# Mutating a helical minibinder against a Scalindua hemerythrin family protein

A tryptophan stands out on the helical face of the target, a hemerythrin family protein from Scalindua. It shares the site with isoleucines, alanines and threonines, as well as basic and acidic side chains. The starting design was a 93-residue minibinder that met this surface with two helices and the loop between them.

Target sequence: MIKWDDKYSVNVSMIDEGHKKFIDLINKAARVQKDNNKRASAISEILIEITTFSKKHFRTEETCMVDCKYHDYKSHKDEHNRFSEIIPDYWEELADNELKVIDAILEHLKWWLTNHIQGTDRKYVDCFNKNGLK

Starting design: SEEEKKEKRRQRVIKEVAKLIMQALSFIAQLEPEDKDPEAERLAKELLTLLLAILFNPSDPDADEKIKKARELLEQFRKAVRKIIAEREARQQ

Structure prediction before any mutation:
């Protein structure tokens, strides 16, 4: 479970709301997995939500980066693309191992999200704030 | 061996279906909450239901036929999504 903490804020409320939603989806998957009544289908539905939401959220960030002429846009977008390349591996692992791999998938998602928010996302804060995004 | 051929076919099916799932999700991600189109919703549900069914039974003798059906549904869904987006953009002008 990830609990929202002010250390995750990037001082842009629209983007913070997106990060909170991302956290909520990961926590939802962790609750389903914990309840021992889970099926691969239930986790698959949440992984679908995580995937579709992440694509929307990344587009929002990337649009803001372009609009603000953020200097590291390409490097940041490459990180988003690498996340999107990992997701097919999760589907393959679920097919091969079903419920065995769910803990590993969720730990990887938690690690990726928290590192991305606290590292890579922080780098755009000054640029966005100078351009009026708060 | 027959066991090796079965496993290679199984792995091919899994990889192909995972790609199709990601394509479907890429189109779904382009829709906004206000894009209420019952046909597009039906296509997405039917497509994902079929893809997940294949993913969790990749040794199904009918897997290749089902993948062909899923590709047809995906093309129909792609067209529906593009139409929705075009109509939304026209309203915003």

Nothing here was measured: the structures were predicted, and each mutation's effect was inferred from a computed assessment of the interface. Each variant was made from, and compared with, the working design, meaning the best sequence up to that point. Mutated positions always belong to the binder.

## 1. L to F at position 52

Changing L to F at position 52, in helix 2, was predicted to destabilize the complex severely. The leucine had rested against target S44 and W91, whereas the variant could not be placed reliably. The aromatic ring may have been too bulky for that space.

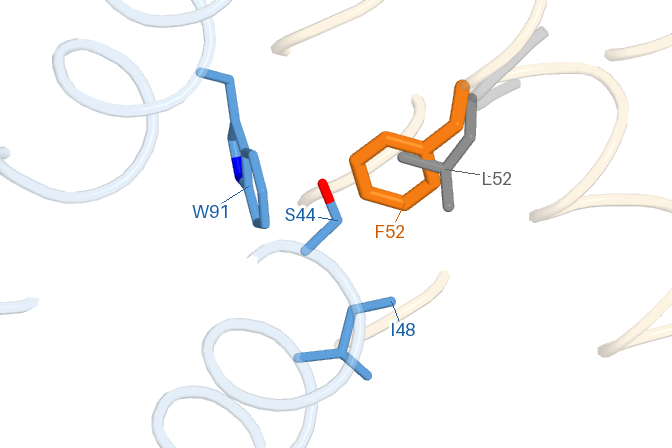
L to F at position 52, with the old side chain in gray, the new one in orange, and target S44, I48 and W91 in blue. Throughout, dashed lines are the polar contacts of just the one model drawn; some don't hold up in repeat predictions, and the text doesn't count them.

## 2. A to I at position 29

The variant with A to I at position 29, in helix 1, was predicted to bind far worse. Like alanine, isoleucine touched target T52 and K55 and kept a backbone hydrogen bond to target R59. However, binder L25 lost target I48, binder I28 lost target T52, and binder S26 lost its hydrogen bond to target K55, while binder F56 gained target S44. The larger, branched side chain probably disturbed the seating of the helix.

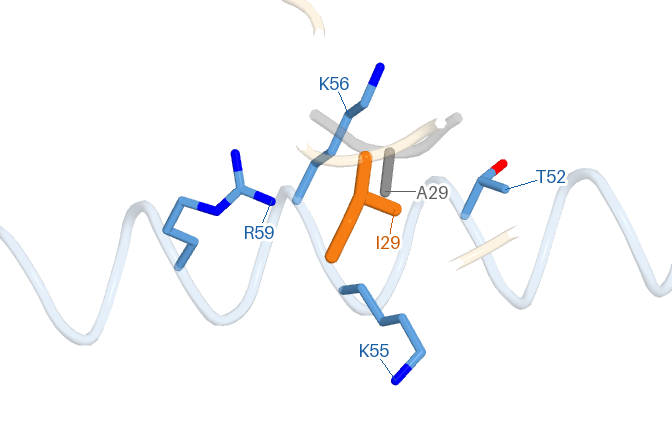
A to I at position 29, with target T52, K55, K56 and R59.

## 3. L to Q at position 25

Mutating L to Q at position 25 was predicted to be strongly deleterious. This helix 1 leucine had lain against target I48, T51 and T52, and with glutamine no dependable binding arrangement emerged. A polar amide plausibly matched neither the shape nor the nonpolar character of that contact.

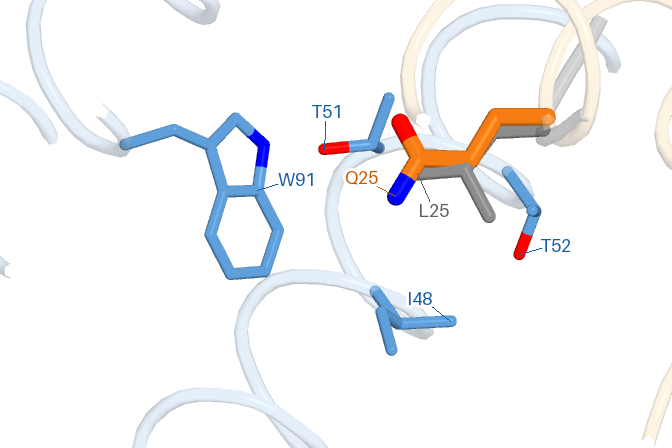
L to Q at position 25, overlaid on the working design's pose, with target I48, T51, T52 and W91.

## 4. L to R at position 55

Much worse binding was predicted for L to R at position 55, in helix 2. Leucine's packing against target W91 and A95 gave way to hydrogen bonds with the backbone of target W91 and L94. Binder K15 gained a contact with target E92, but binder Q11 and S26 lost their hydrogen bonds and binder F56 left target A95. The new polar bonds apparently could not replace a fitted hydrophobic contact.

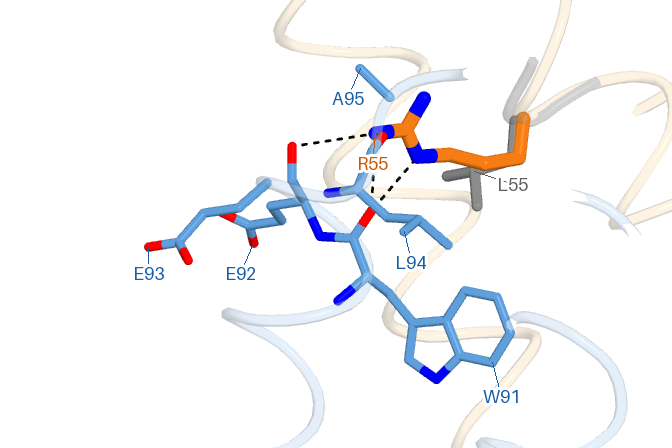
L to R at position 55, with target W91 through A95.

## 5. M to W at position 22

The mutation M to W at position 22, in helix 1, was predicted to destabilize the complex greatly. Methionine had touched target T51, I87 and P88, while tryptophan kept P88 and otherwise met target K55 and S84. Binder A29 also lost target T52, and binder F56 lost target A95. The rigid ring seemed unable to settle where the flexible chain had.

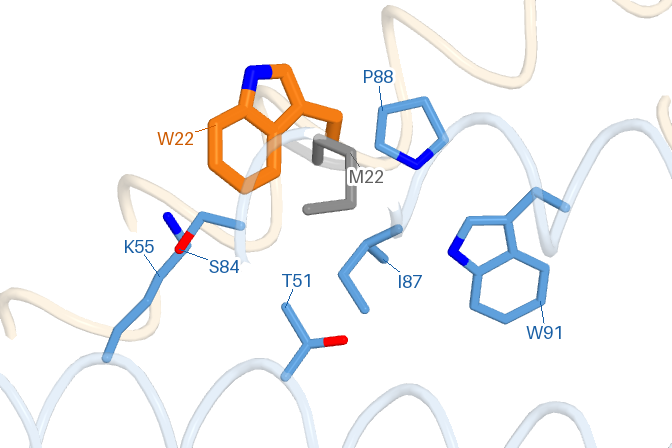
M to W at position 22, with target T51, K55, S84, I87, P88 and W91.

## 6. L to M at position 25

With L to M at position 25, the design was predicted to bind far worse. Leucine's fit against target I48, T51 and T52 was replaced by an uncertain placement of the binder. Since nonpolar methionine fared poorly just as glutamine had, leucine's branched shape probably mattered beyond its hydrophobicity.

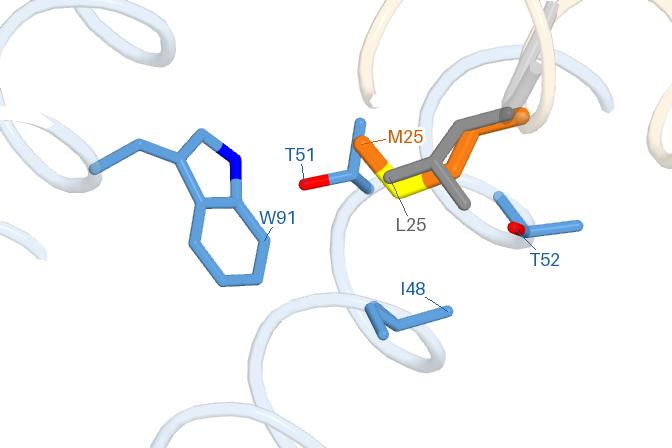
L to M at position 25, with target I48, T51, T52 and W91.

## 7. L to Q at position 48

Changing L to Q at position 48, in helix 2, was predicted to be roughly neutral, and it was not kept. Leucine had only grazed target I48, and glutamine lay against it more fully. The hydrogen bonds from binder Q11 to target D96 and from binder S26 to target K55 disappeared, suggesting that neither was essential.

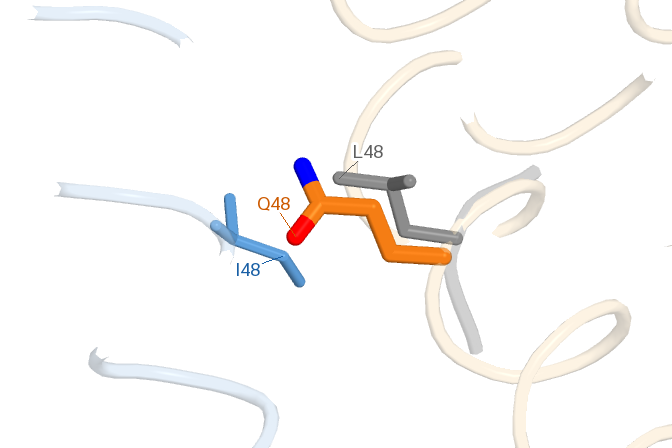
L to Q at position 48, with target I48.

## 8. I to V at position 21

A large destabilization was predicted for I to V at position 21, in helix 1. Isoleucine had pressed against target W91, which the shorter valine hardly reached. The binder shifted, losing the hydrogen bond from its Q11 to target D96, the contact of its A29 with target T52, and the backbone hydrogen bond from its L31 to target K56. A single carbon at the tryptophan appeared to help position the whole binder.

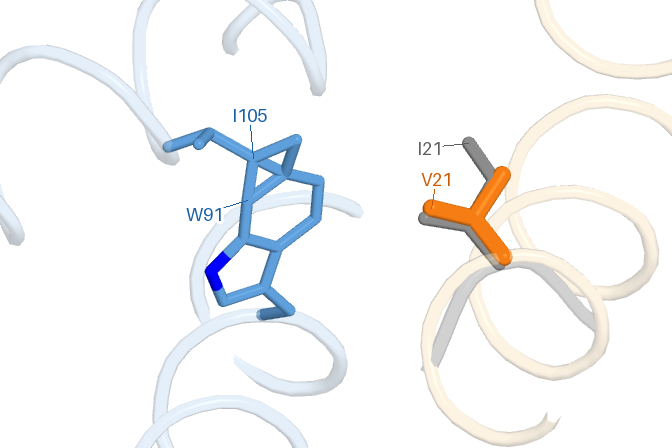
I to V at position 21, with the earlier binder overlaid on the new pose beside target W91 and I105.

## 9. K to R at position 6

The mutation K to R at position 6, early in helix 1, was predicted to stabilize the complex, and this variant became the working design. Neither side chain made a lasting contact with the target. Elsewhere, binder M22 gained a contact with target W91, while binder Q11 and S26 lost their hydrogen bonds. These changes did not clearly explain the gain.

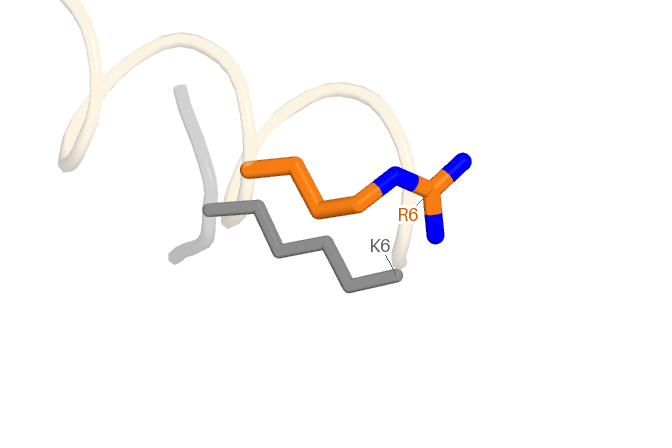
K to R at position 6, with no target residue near enough to draw.

## 10. R to H at position 10

Mutating R to H at position 10, in helix 1, was predicted to be highly deleterious. Arginine had formed a salt bridge with target D96, which histidine merely brushed. Being shorter and mostly uncharged at neutral pH, histidine likely lacked both the reach and the charge for that pairing.

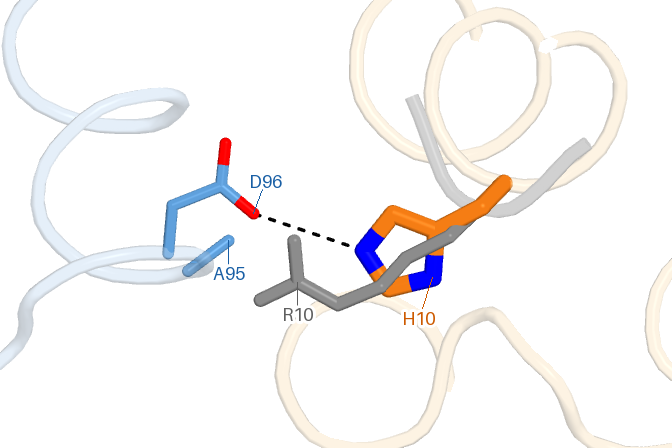
R to H at position 10, with target A95 and D96.

## 11. K to R at position 8

The variant carrying K to R at position 8, in helix 1, was predicted to bind worse. Neither residue engaged the target consistently, yet binder M22 lost target W91 and binder A29 lost target T52. The contacts left the cause of this indirect effect unclear.

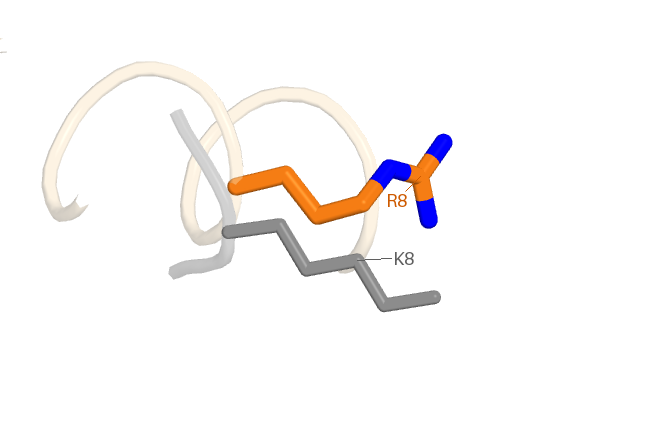
K to R at position 8, with no target residue near enough to draw.

## 12. L to K at position 55

Changing L to K at position 55 was predicted to destabilize the complex sharply. Leucine had covered target W91 and A95, but the lysine variant found no convincing placement. As with arginine, a long, charged side chain seemed a poor match for this nonpolar patch.

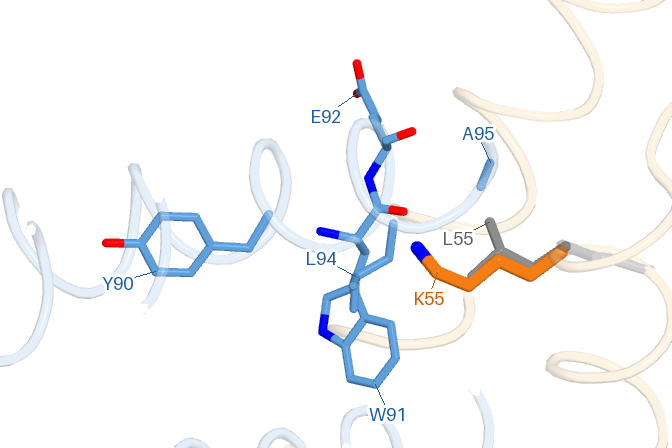
L to K at position 55, overlaid on the working design's pose, with target Y90, W91, E92, L94 and A95.

## 13. L to T at position 55

For L to T at position 55, the prediction was far worse binding. The modelled complex was too uncertain to show what replaced leucine's contacts with target W91 and A95. Threonine is uncharged but short and polar, so charge alone was unlikely to explain this position's sensitivity.

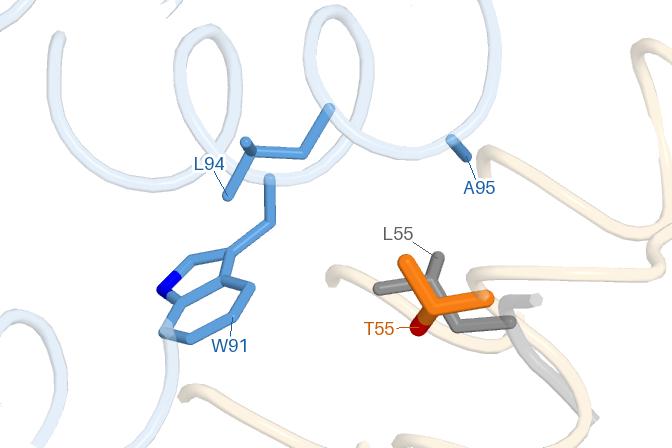
L to T at position 55, with target W91, L94 and A95.

## 14. F to L at position 56

The mutation F to L at position 56, in helix 2, was predicted to be strongly deleterious. Phenylalanine had spanned target A40 and A95, whereas leucine met only target S41. The broad ring was probably needed to bridge these separate stretches of the target chain.

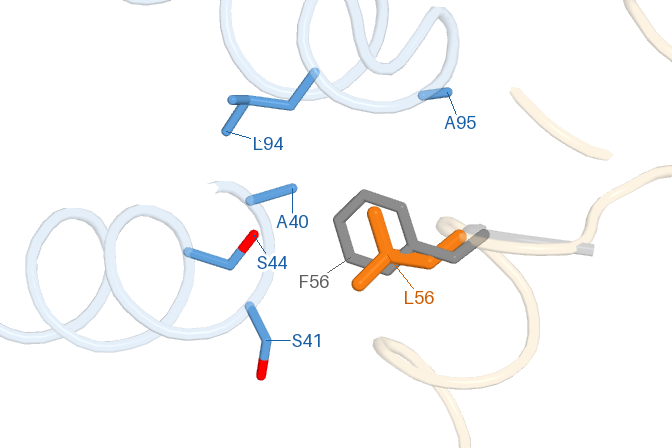
F to L at position 56, with target A40, S41, S44, L94 and A95.

## 15. I to K at position 14

Mutating I to K at position 14, in helix 1, was predicted to be beneficial, and it joined R6 in the working design. Lysine preserved isoleucine's contacts with target E92 and A95 and added a salt bridge to target D96, although binder M22 lost target W91. Its hydrocarbon stem likely took over the packing while its charged tip complemented the acidic surface.

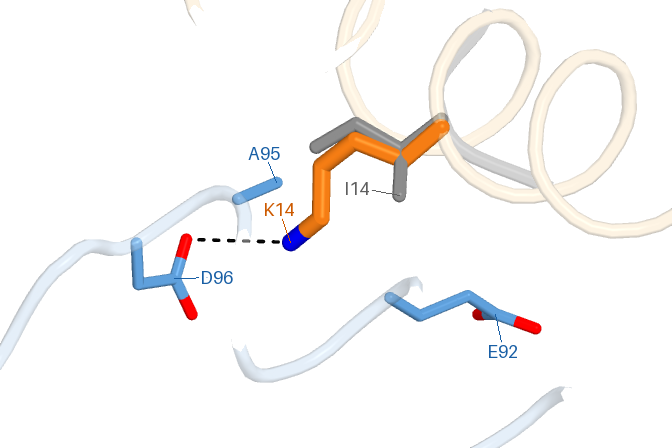
I to K at position 14, with target E92, A95 and D96.

## 16. Q to M at position 30

Predicted binding was essentially unchanged by Q to M at position 30, at the end of helix 1, and glutamine was retained. Both side chains only skimmed target R59, which was consistent with a peripheral role.

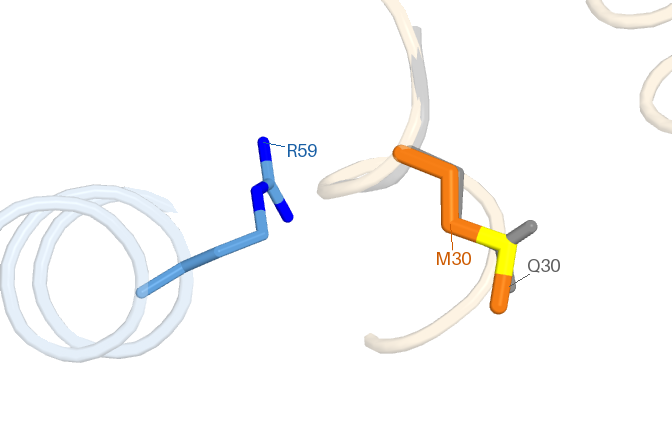
Q to M at position 30, with target R59.

## 17. L to V at position 55

With L to V at position 55, the design was predicted to bind much worse. Valine kept target W91 but lost target A95. Binder F56 also lost that alanine, which binder P58 touched instead. Together with arginine, lysine and threonine, this suggested that the position needed both leucine's reach and its nonpolar character.

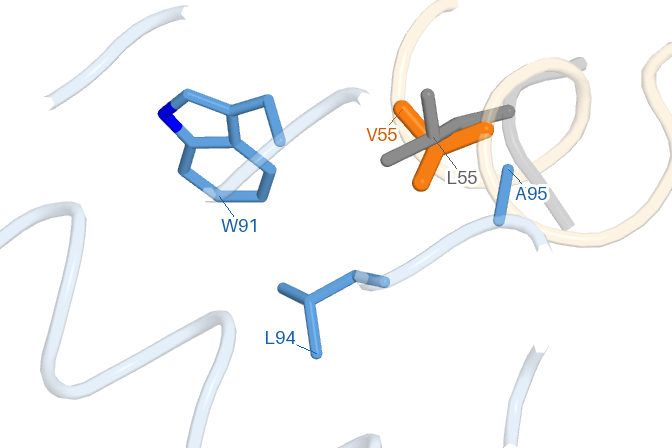
L to V at position 55, with target W91, L94 and A95.

## The final design and the target's preferences

The best design combined K to R at position 6 with I to K at position 14, and was predicted to bind far better than the start, with a confidently modelled interface.

Final design: SEEEKREKRRQRVKKEVAKLIMQALSFIAQLEPEDKDPEAERLAKELLTLLLAILFNPSDPDADEKIKKARELLEQFRKAVRKIIAEREARQQ

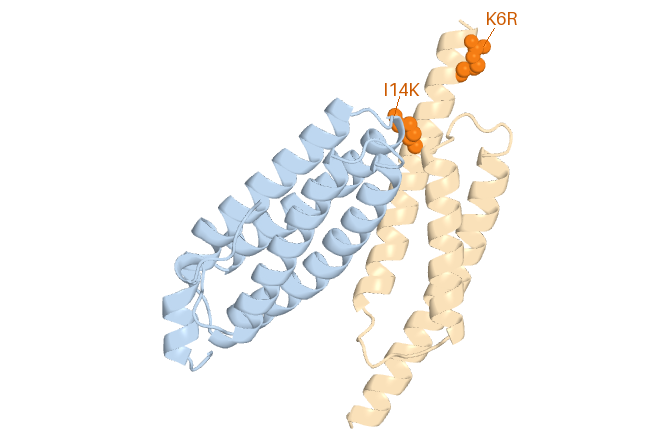
The final complex, with the target in pale blue, the binder in pale orange, and the side chains that differ from the start as orange spheres.

The predictions favored a closely fitted hydrophobic core, with binder I21, L52 and L55 around target W91 and binder F56 spanning target A40, L94 and A95. Along helix 1, they favored flexible M22 against target T51, I87 and P88, branched L25 against target I48, T51 and T52, and small A29 beside target T52 and K55. Near target D96, they preferred long, positive side chains, supplied by binder R10 and K14. Arginine was also favored at position 6, for no evident structural reason, while positions 30 and 48 each tolerated the one mutation tried.

The changes to avoid, by these predictions, were added bulk at binder positions 22, 29 and 52, smaller side chains at 21, 55 and 56, polar residues at 25 and 55, and loss of the salt bridge at 10. Even nonpolar replacements were disfavored in the core, where shape appeared to matter alongside hydrophobicity.